Recognition of a DUF5655 domain by a helical minibinder

A phenylalanine on a β-strand marks the binding site of this bacterial DUF5655 domain-containing protein, with other nonpolar side chains beside it and charged ones around the rim. The binder, 76 residues long, presents its second helix to this surface. All structures and binding outcomes here are computed predictions, and none has been measured.

Target sequence: MAGRECYHCKQWVEEGEAHDCWTTTEAALTADLSEDLQDAWERLRETAASFGEQRIYASHKSIMFSRKSCYFFVRPKKSFLEVCVFLGRALKAPQVRRIDRASKSKLVHIIRIRHRDEVEAPITDWLQEAYELSNVLATNADTKRAATKPKLRPKKKRSAKAAQRPTTRKVKRR

Starting binder: SREEIRELRREVRRLKREIRRLARRYAEAGKVPYDDVLPGVMYYEDRLDRAKSVRQARRIFRSFRRYLEEMAREAQ

Substitutions are always in the binder. Each trial is compared with the parent sequence, the best design up to that point.

Trial 1. P39I replaces a second-helix proline that rests on target M64 and F73. The P39I form is predicted to grip the target far less tightly. No reliable bound arrangement emerges. Isoleucine is also nonpolar, so the site probably depends on proline's compact ring or its effect on the helix.

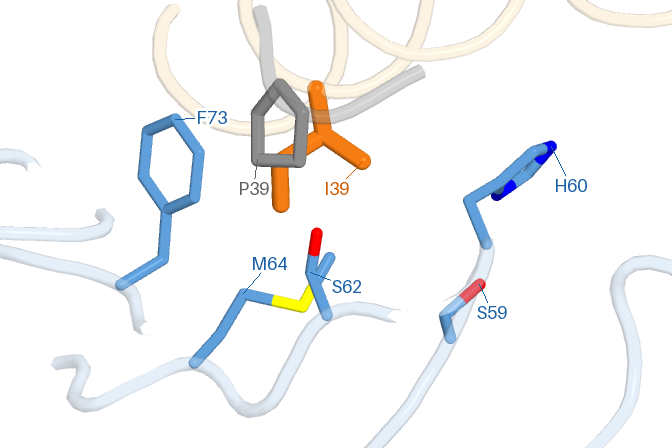
P39I overlaid on the parent pose near target M64 and F73, with the old side chain gray, the new one orange and target residues blue. Only one of the repeated predictions is pictured each time, with dashes for its possible hydrogen bonds; the text follows the consensus of the predictions, so the two can differ.

Trial 2. P39R+Y43Q+D46E changes the same proline, a tyrosine lying against target D20, H60 and K61, and an aspartate paired with target R75 and K77. Modeling suggests that the set greatly loosens binding. The binder finds no definite placement. Arginine seems ill suited to the proline's nonpolar seat, but its effect is not isolated.

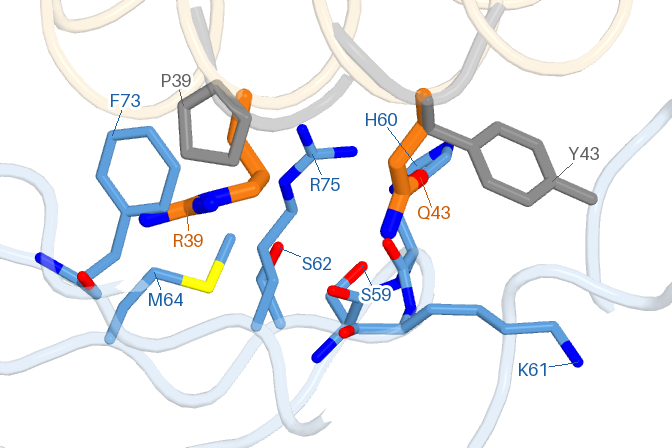
Y43Q and P39R overlaid on the parent pose near target H60, K61, M64 and F73.

Trial 3. R20Y+P39Y+Y43H alters a first-helix arginine that grazes target D100, along with the proline on target M64 and F73 and the tyrosine by target H60. The combination sharply weakens predicted binding. The pose is again uncertain; crowding at position 39 is one possible cause.

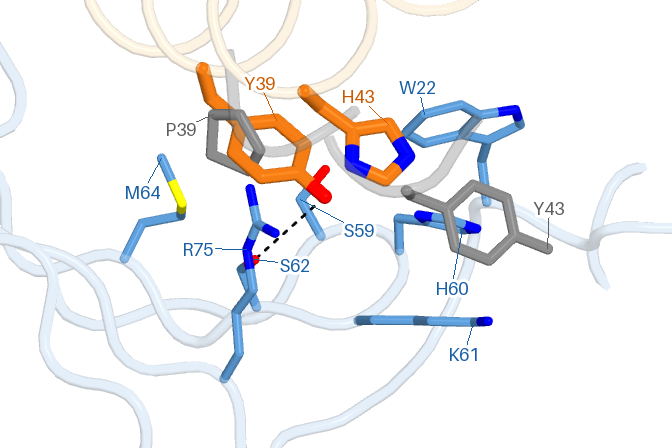
P39Y and Y43H near target H60, K61 and M64.

Trial 4. P39V+Y43G+R59K revisits those two second-helix positions and shortens a third-helix arginine paired with target E14 and E17. The variant is computed to engage the target far less strongly than the parent. No dependable complex forms. Loss of the proline is common to every trial so far, making it the leading suspect.

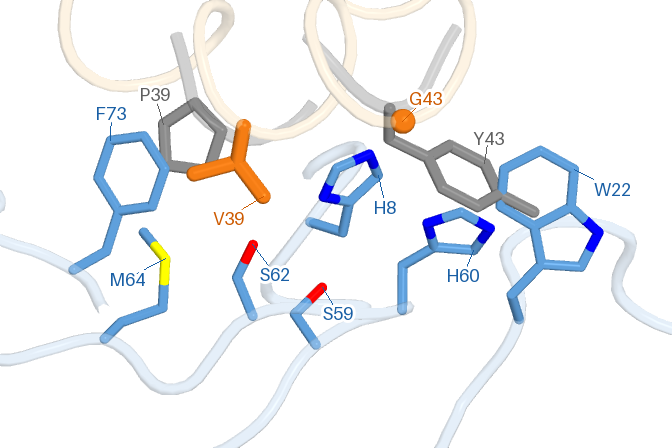
P39V and Y43G near target H60, M64 and F73.

Trial 5. R24K exchanges a first-helix arginine that brushes target R101 and A102. If it is introduced, the predicted verdict is essentially no change. The lysine still brushes target R101, while binder Y43 and R47 lose hydrogen bonds to target D20 and Q11. These peripheral contacts appear to count for little, and the parent stays.

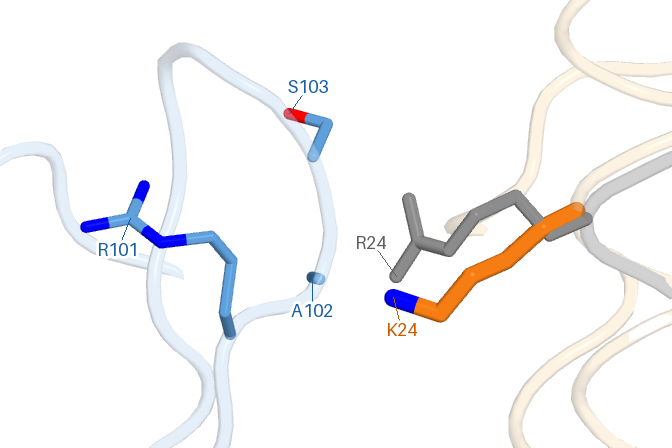
R24K beside target R101, A102 and S103.

Trial 6. V12A trims a first-helix valine that has no lasting contact with the target. Set against the parent, the variant shows superior predicted binding. The alanine makes no contact either, though binder Y34 now packs on target S103. Alanine favors helices and may help indirectly, but the contacts offer no clear explanation. V12A is carried forward.

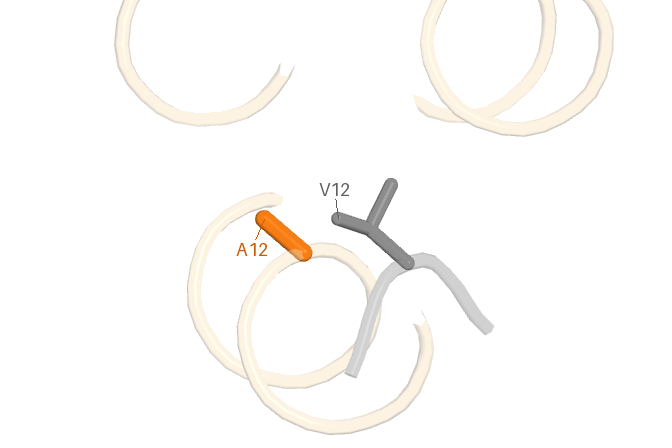
V12A, with no target residue close enough to be drawn.

Trial 7. D35W replaces a second-helix aspartate that packs on target F86, hydrogen-bonds to the backbone of target S103 and forms a salt bridge with target K106. This form is predicted to grip far less tightly. Tryptophan reaches target S69, F86 and K106, but the binder shifts, and its R24 and Y34 lose contacts with target A102 and S103. Added surface apparently cannot replace a small, well-placed anion.

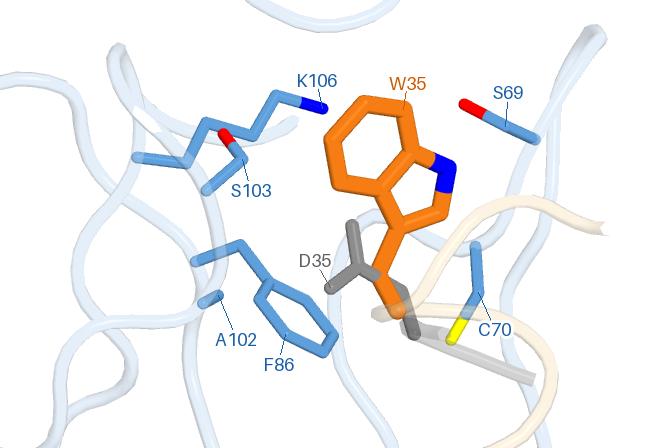
D35W among target S69, F86, S103 and K106.

Trial 8. R20K+R24L+Y43R changes an arginine grazing target R101, another bonded to the backbone of target R101 and A102, and the tyrosine against target D20, H60 and K61. Modeling suggests that binding loosens greatly. No trustworthy pose results. Leucine cannot donate side-chain hydrogen bonds, and an arginine near target K61 may be repelled, but these effects cannot be separated.

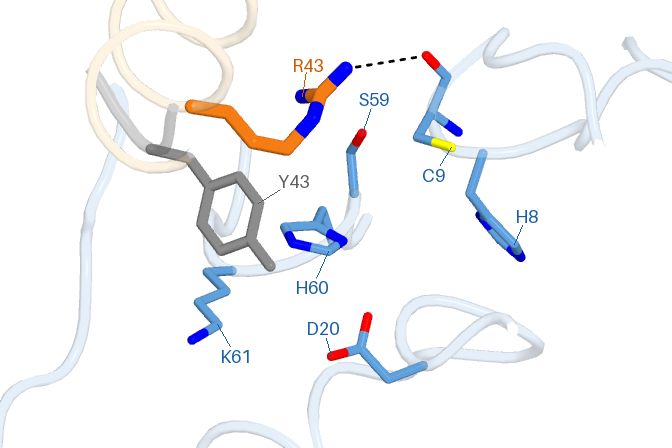
Y43R near target D20, H60 and K61.

Trial 9. D46Q neutralizes the second-helix aspartate that bridges to target R75 and K77. It greatly weakens predicted binding. Glutamine only skims target R75, and binder M42 and Y34 lose their packing on target R75 and S103. This basic patch seems to need a negative charge, which an amide cannot supply.

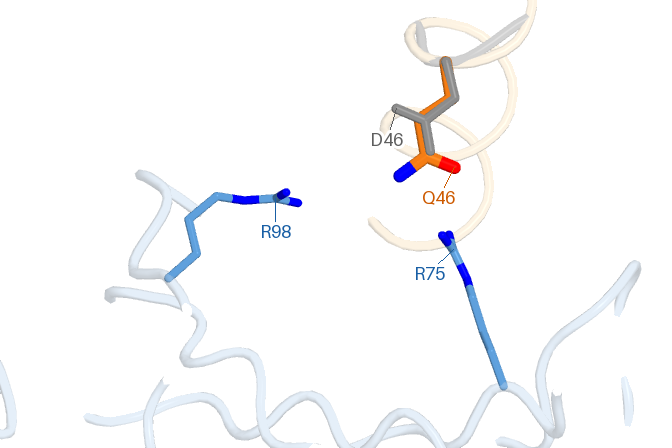
D46Q near target R75 and R98, with the parent binder overlaid on the new pose.

Trial 10. G40L adds a side chain to a second-helix glycine that scarcely meets target H60. The variant is computed to engage the target far less strongly. Its placement is unresolved, plausibly because leucine is too large for the gap beside the histidine.

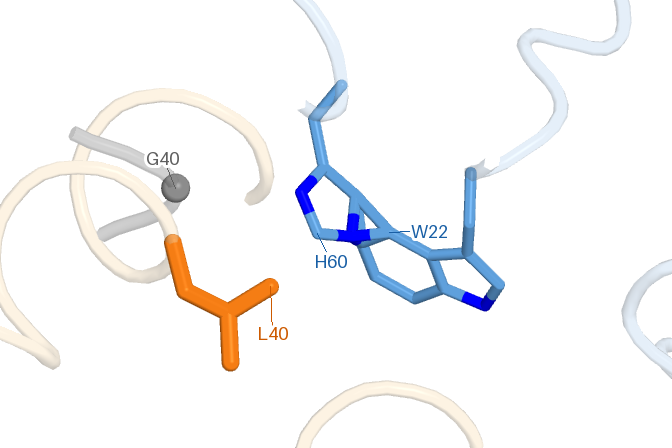
G40L near target W22 and H60.

Trial 11. Y34F+Y43S+D46E alters the tyrosine on target A102 and S103, the tyrosine by target D20, H60 and K61, and the aspartate paired with target R75 and K77. The predicted verdict is no appreciable change. Although the pose shifts, phenylalanine keeps the old packing, serine touches target H60 and glutamate retains the salt bridges. Together with trial 9, this suggests that charge matters more than length at position 46. The parent is kept.

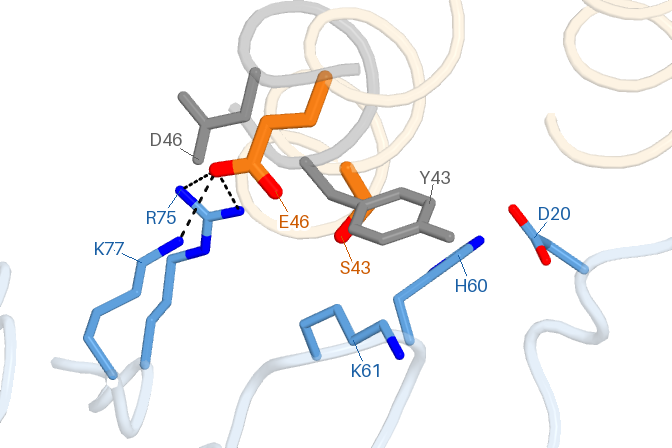
Y43S and D46E near target H60, K61, R75 and K77.

Trial 12. G40A places a methyl group on the glycine that lies just within reach of target H60. Against the parent, predicted binding is far superior. Alanine packs on the histidine, although binder E70 leaves target W22 and binder R50 approaches the like-charged target K61. A methyl probably fits where leucine does not, and may also steady the helix. G40A joins the parent sequence.

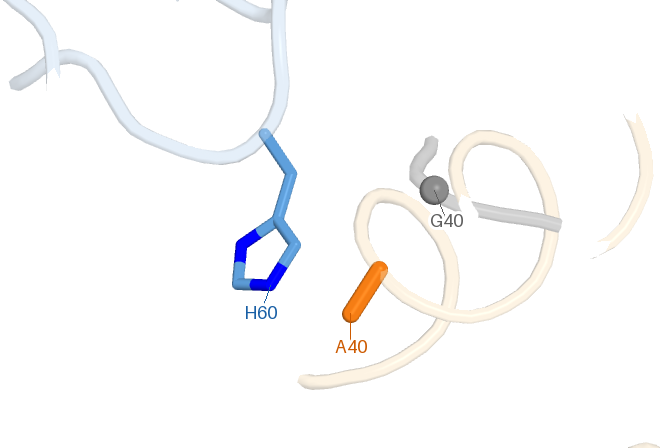
G40A beside target H60.

Trial 13. P33N+L38Y+V41I changes a loop proline and a second-helix valine, neither in steady contact with the target, and a leucine seated on target F73, F86 and V108. This form is predicted to grip more tightly. Tyrosine keeps the leucine's contacts, adds target A102 and hydrogen-bonds to target D100; asparagine grazes target S69, and isoleucine stays clear. Binder R20, M42 and Y44 gain contacts with target R101, I110 and H60 respectively, while binder A40 leaves target H60 and binder D46 loses target K77. A hydroxyl-bearing ring suits a nonpolar patch with a polar edge, but credit belongs to the set, which is carried forward.

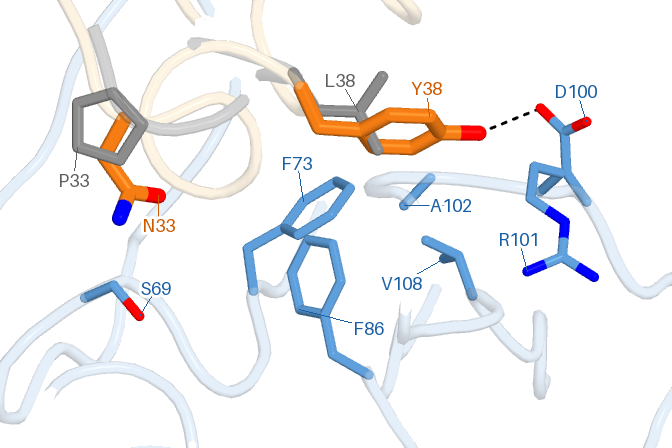
L38Y and P33N near target S69, F73, F86, D100 and V108.

Trial 14. D35L+M42A+R59L removes the aspartate bonded to target S103 and K106, a methionine spread over target F73, R75, C84 and I110, and the arginine paired with target E17. Modeling suggests that binding loosens. The leucines touch target F86, K106 and E17 without pairing charges, alanine hardly reaches target R75, and binder Y38 loses its bond to target D100. Lost salt bridges and lost packing may both contribute.

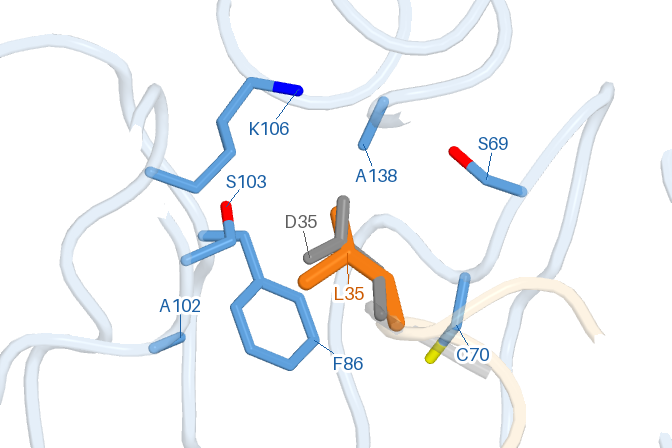
D35L near target F86, S103 and K106.

Trial 15. R20K+P39T+Y67W changes the arginine now bonded to target D100 and R101, the proline on target M64 and F73, and a third-helix tyrosine on target W22 and H60. The set greatly weakens predicted binding. Threonine and tryptophan keep the old packing, and threonine bonds to target S62, but lysine disengages and the pose shifts. The result fits a preference for proline at position 39 without isolating it.

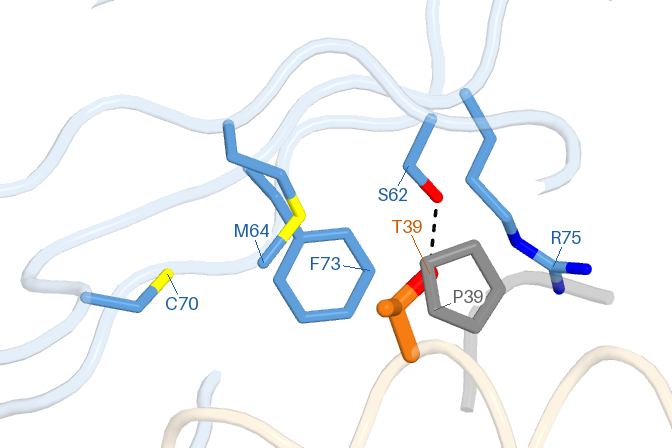
P39T near target S62, M64 and F73.

Trial 16. Y43G strips away the tyrosine that bonds to target D20 and packs on target H60 and K61. The variant is computed to engage the target about as strongly as the parent. Glycine merely grazes target R75, so the ring appears dispensable despite its contacts. The parent is retained.

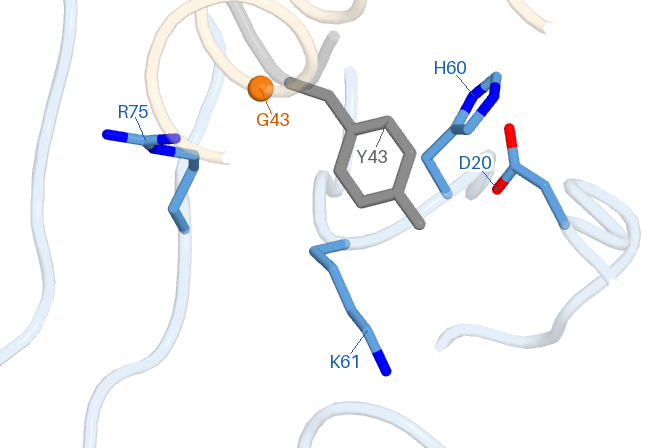
Y43G near target D20, H60, K61 and R75.

Trial 17. R20L replaces the arginine that forms a salt bridge with target D100 and a hydrogen bond to the backbone of target R101. The predicted verdict is impairment. Leucine makes no lasting contact, and binder D35, M42 and Y44 lose contacts with target S103, I110 and H60. The arginine's long, charged side chain probably helps hold the binder in register.

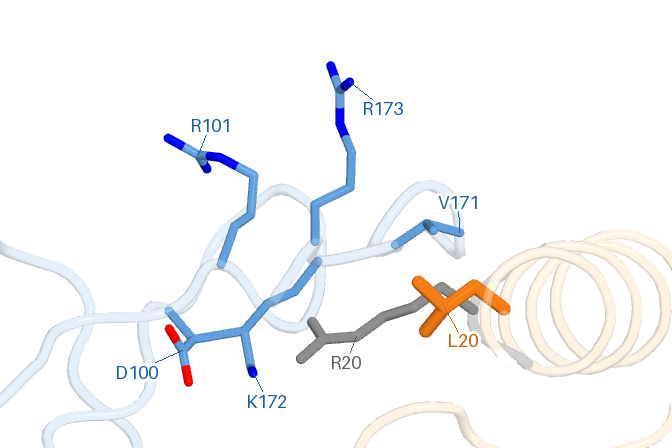
R20L near target D100 and R101.

Trial 18. G30W+R59K+R66L alters a loop glycine away from the target, the arginine paired with target E17, and a third-helix arginine that skims target K10, Q11 and W22. Against the parent, predicted binding is inferior. Leucine packs on target W22, but tryptophan and lysine find no steady partner. The binder shifts, and its Y34 and D35 lose contacts around target S103. No single substitution can be held responsible.

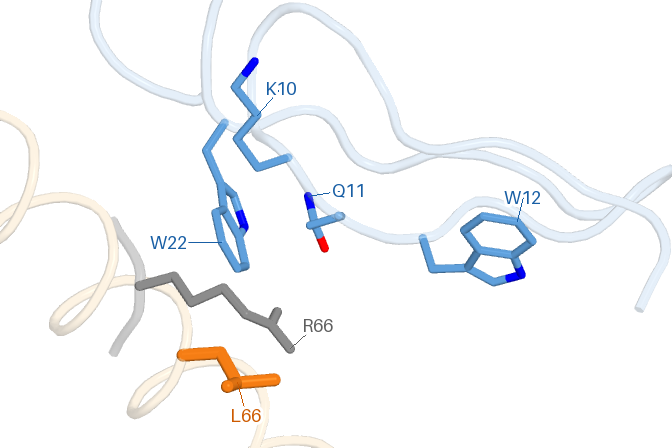
R66L near target K10, Q11 and W22.

The best design is that of trial 13, V12A+P33N+L38Y+G40A+V41I. Its modeled interface is well defined, and its predicted binding is far better than that of the starting binder.

Final binder: SREEIRELRREARRLKREIRRLARRYAEAGKVNYDDVYPAIMYYEDRLDRAKSVRQARRIFRSFRRYLEEMAREAQ

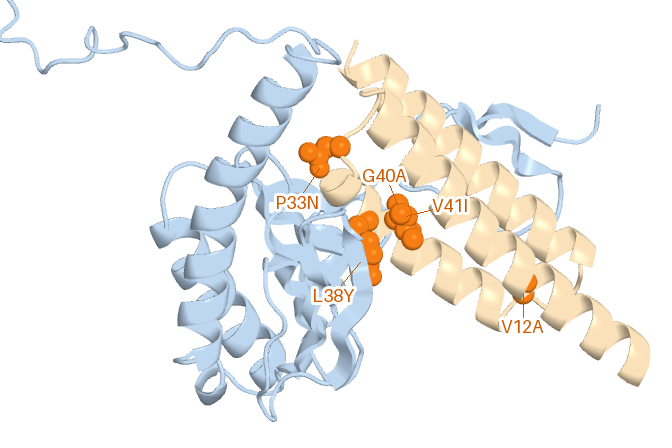
The final complex, with the target pale blue, the binder pale orange and side chains that differ from the start as orange spheres.

The predictions favor a second helix fitted closely to the target's nonpolar strands: proline at binder position 39 over target M64 and F73, and alanine at 40 near target H60. Tyrosine at 38 and methionine at 42 complete this core in the best design, though neither was tested alone. Around it, they favor aspartate at 35 for target K106, an acid at 46 for target R75 and arginine at 20 for target D100. Alanine at 12 helps without touching the target, while position 43 tolerates small residues. The changes to avoid are replacing the proline, adding bulk at 35 or 40, and neutralizing the charges at 20, 35 or 46.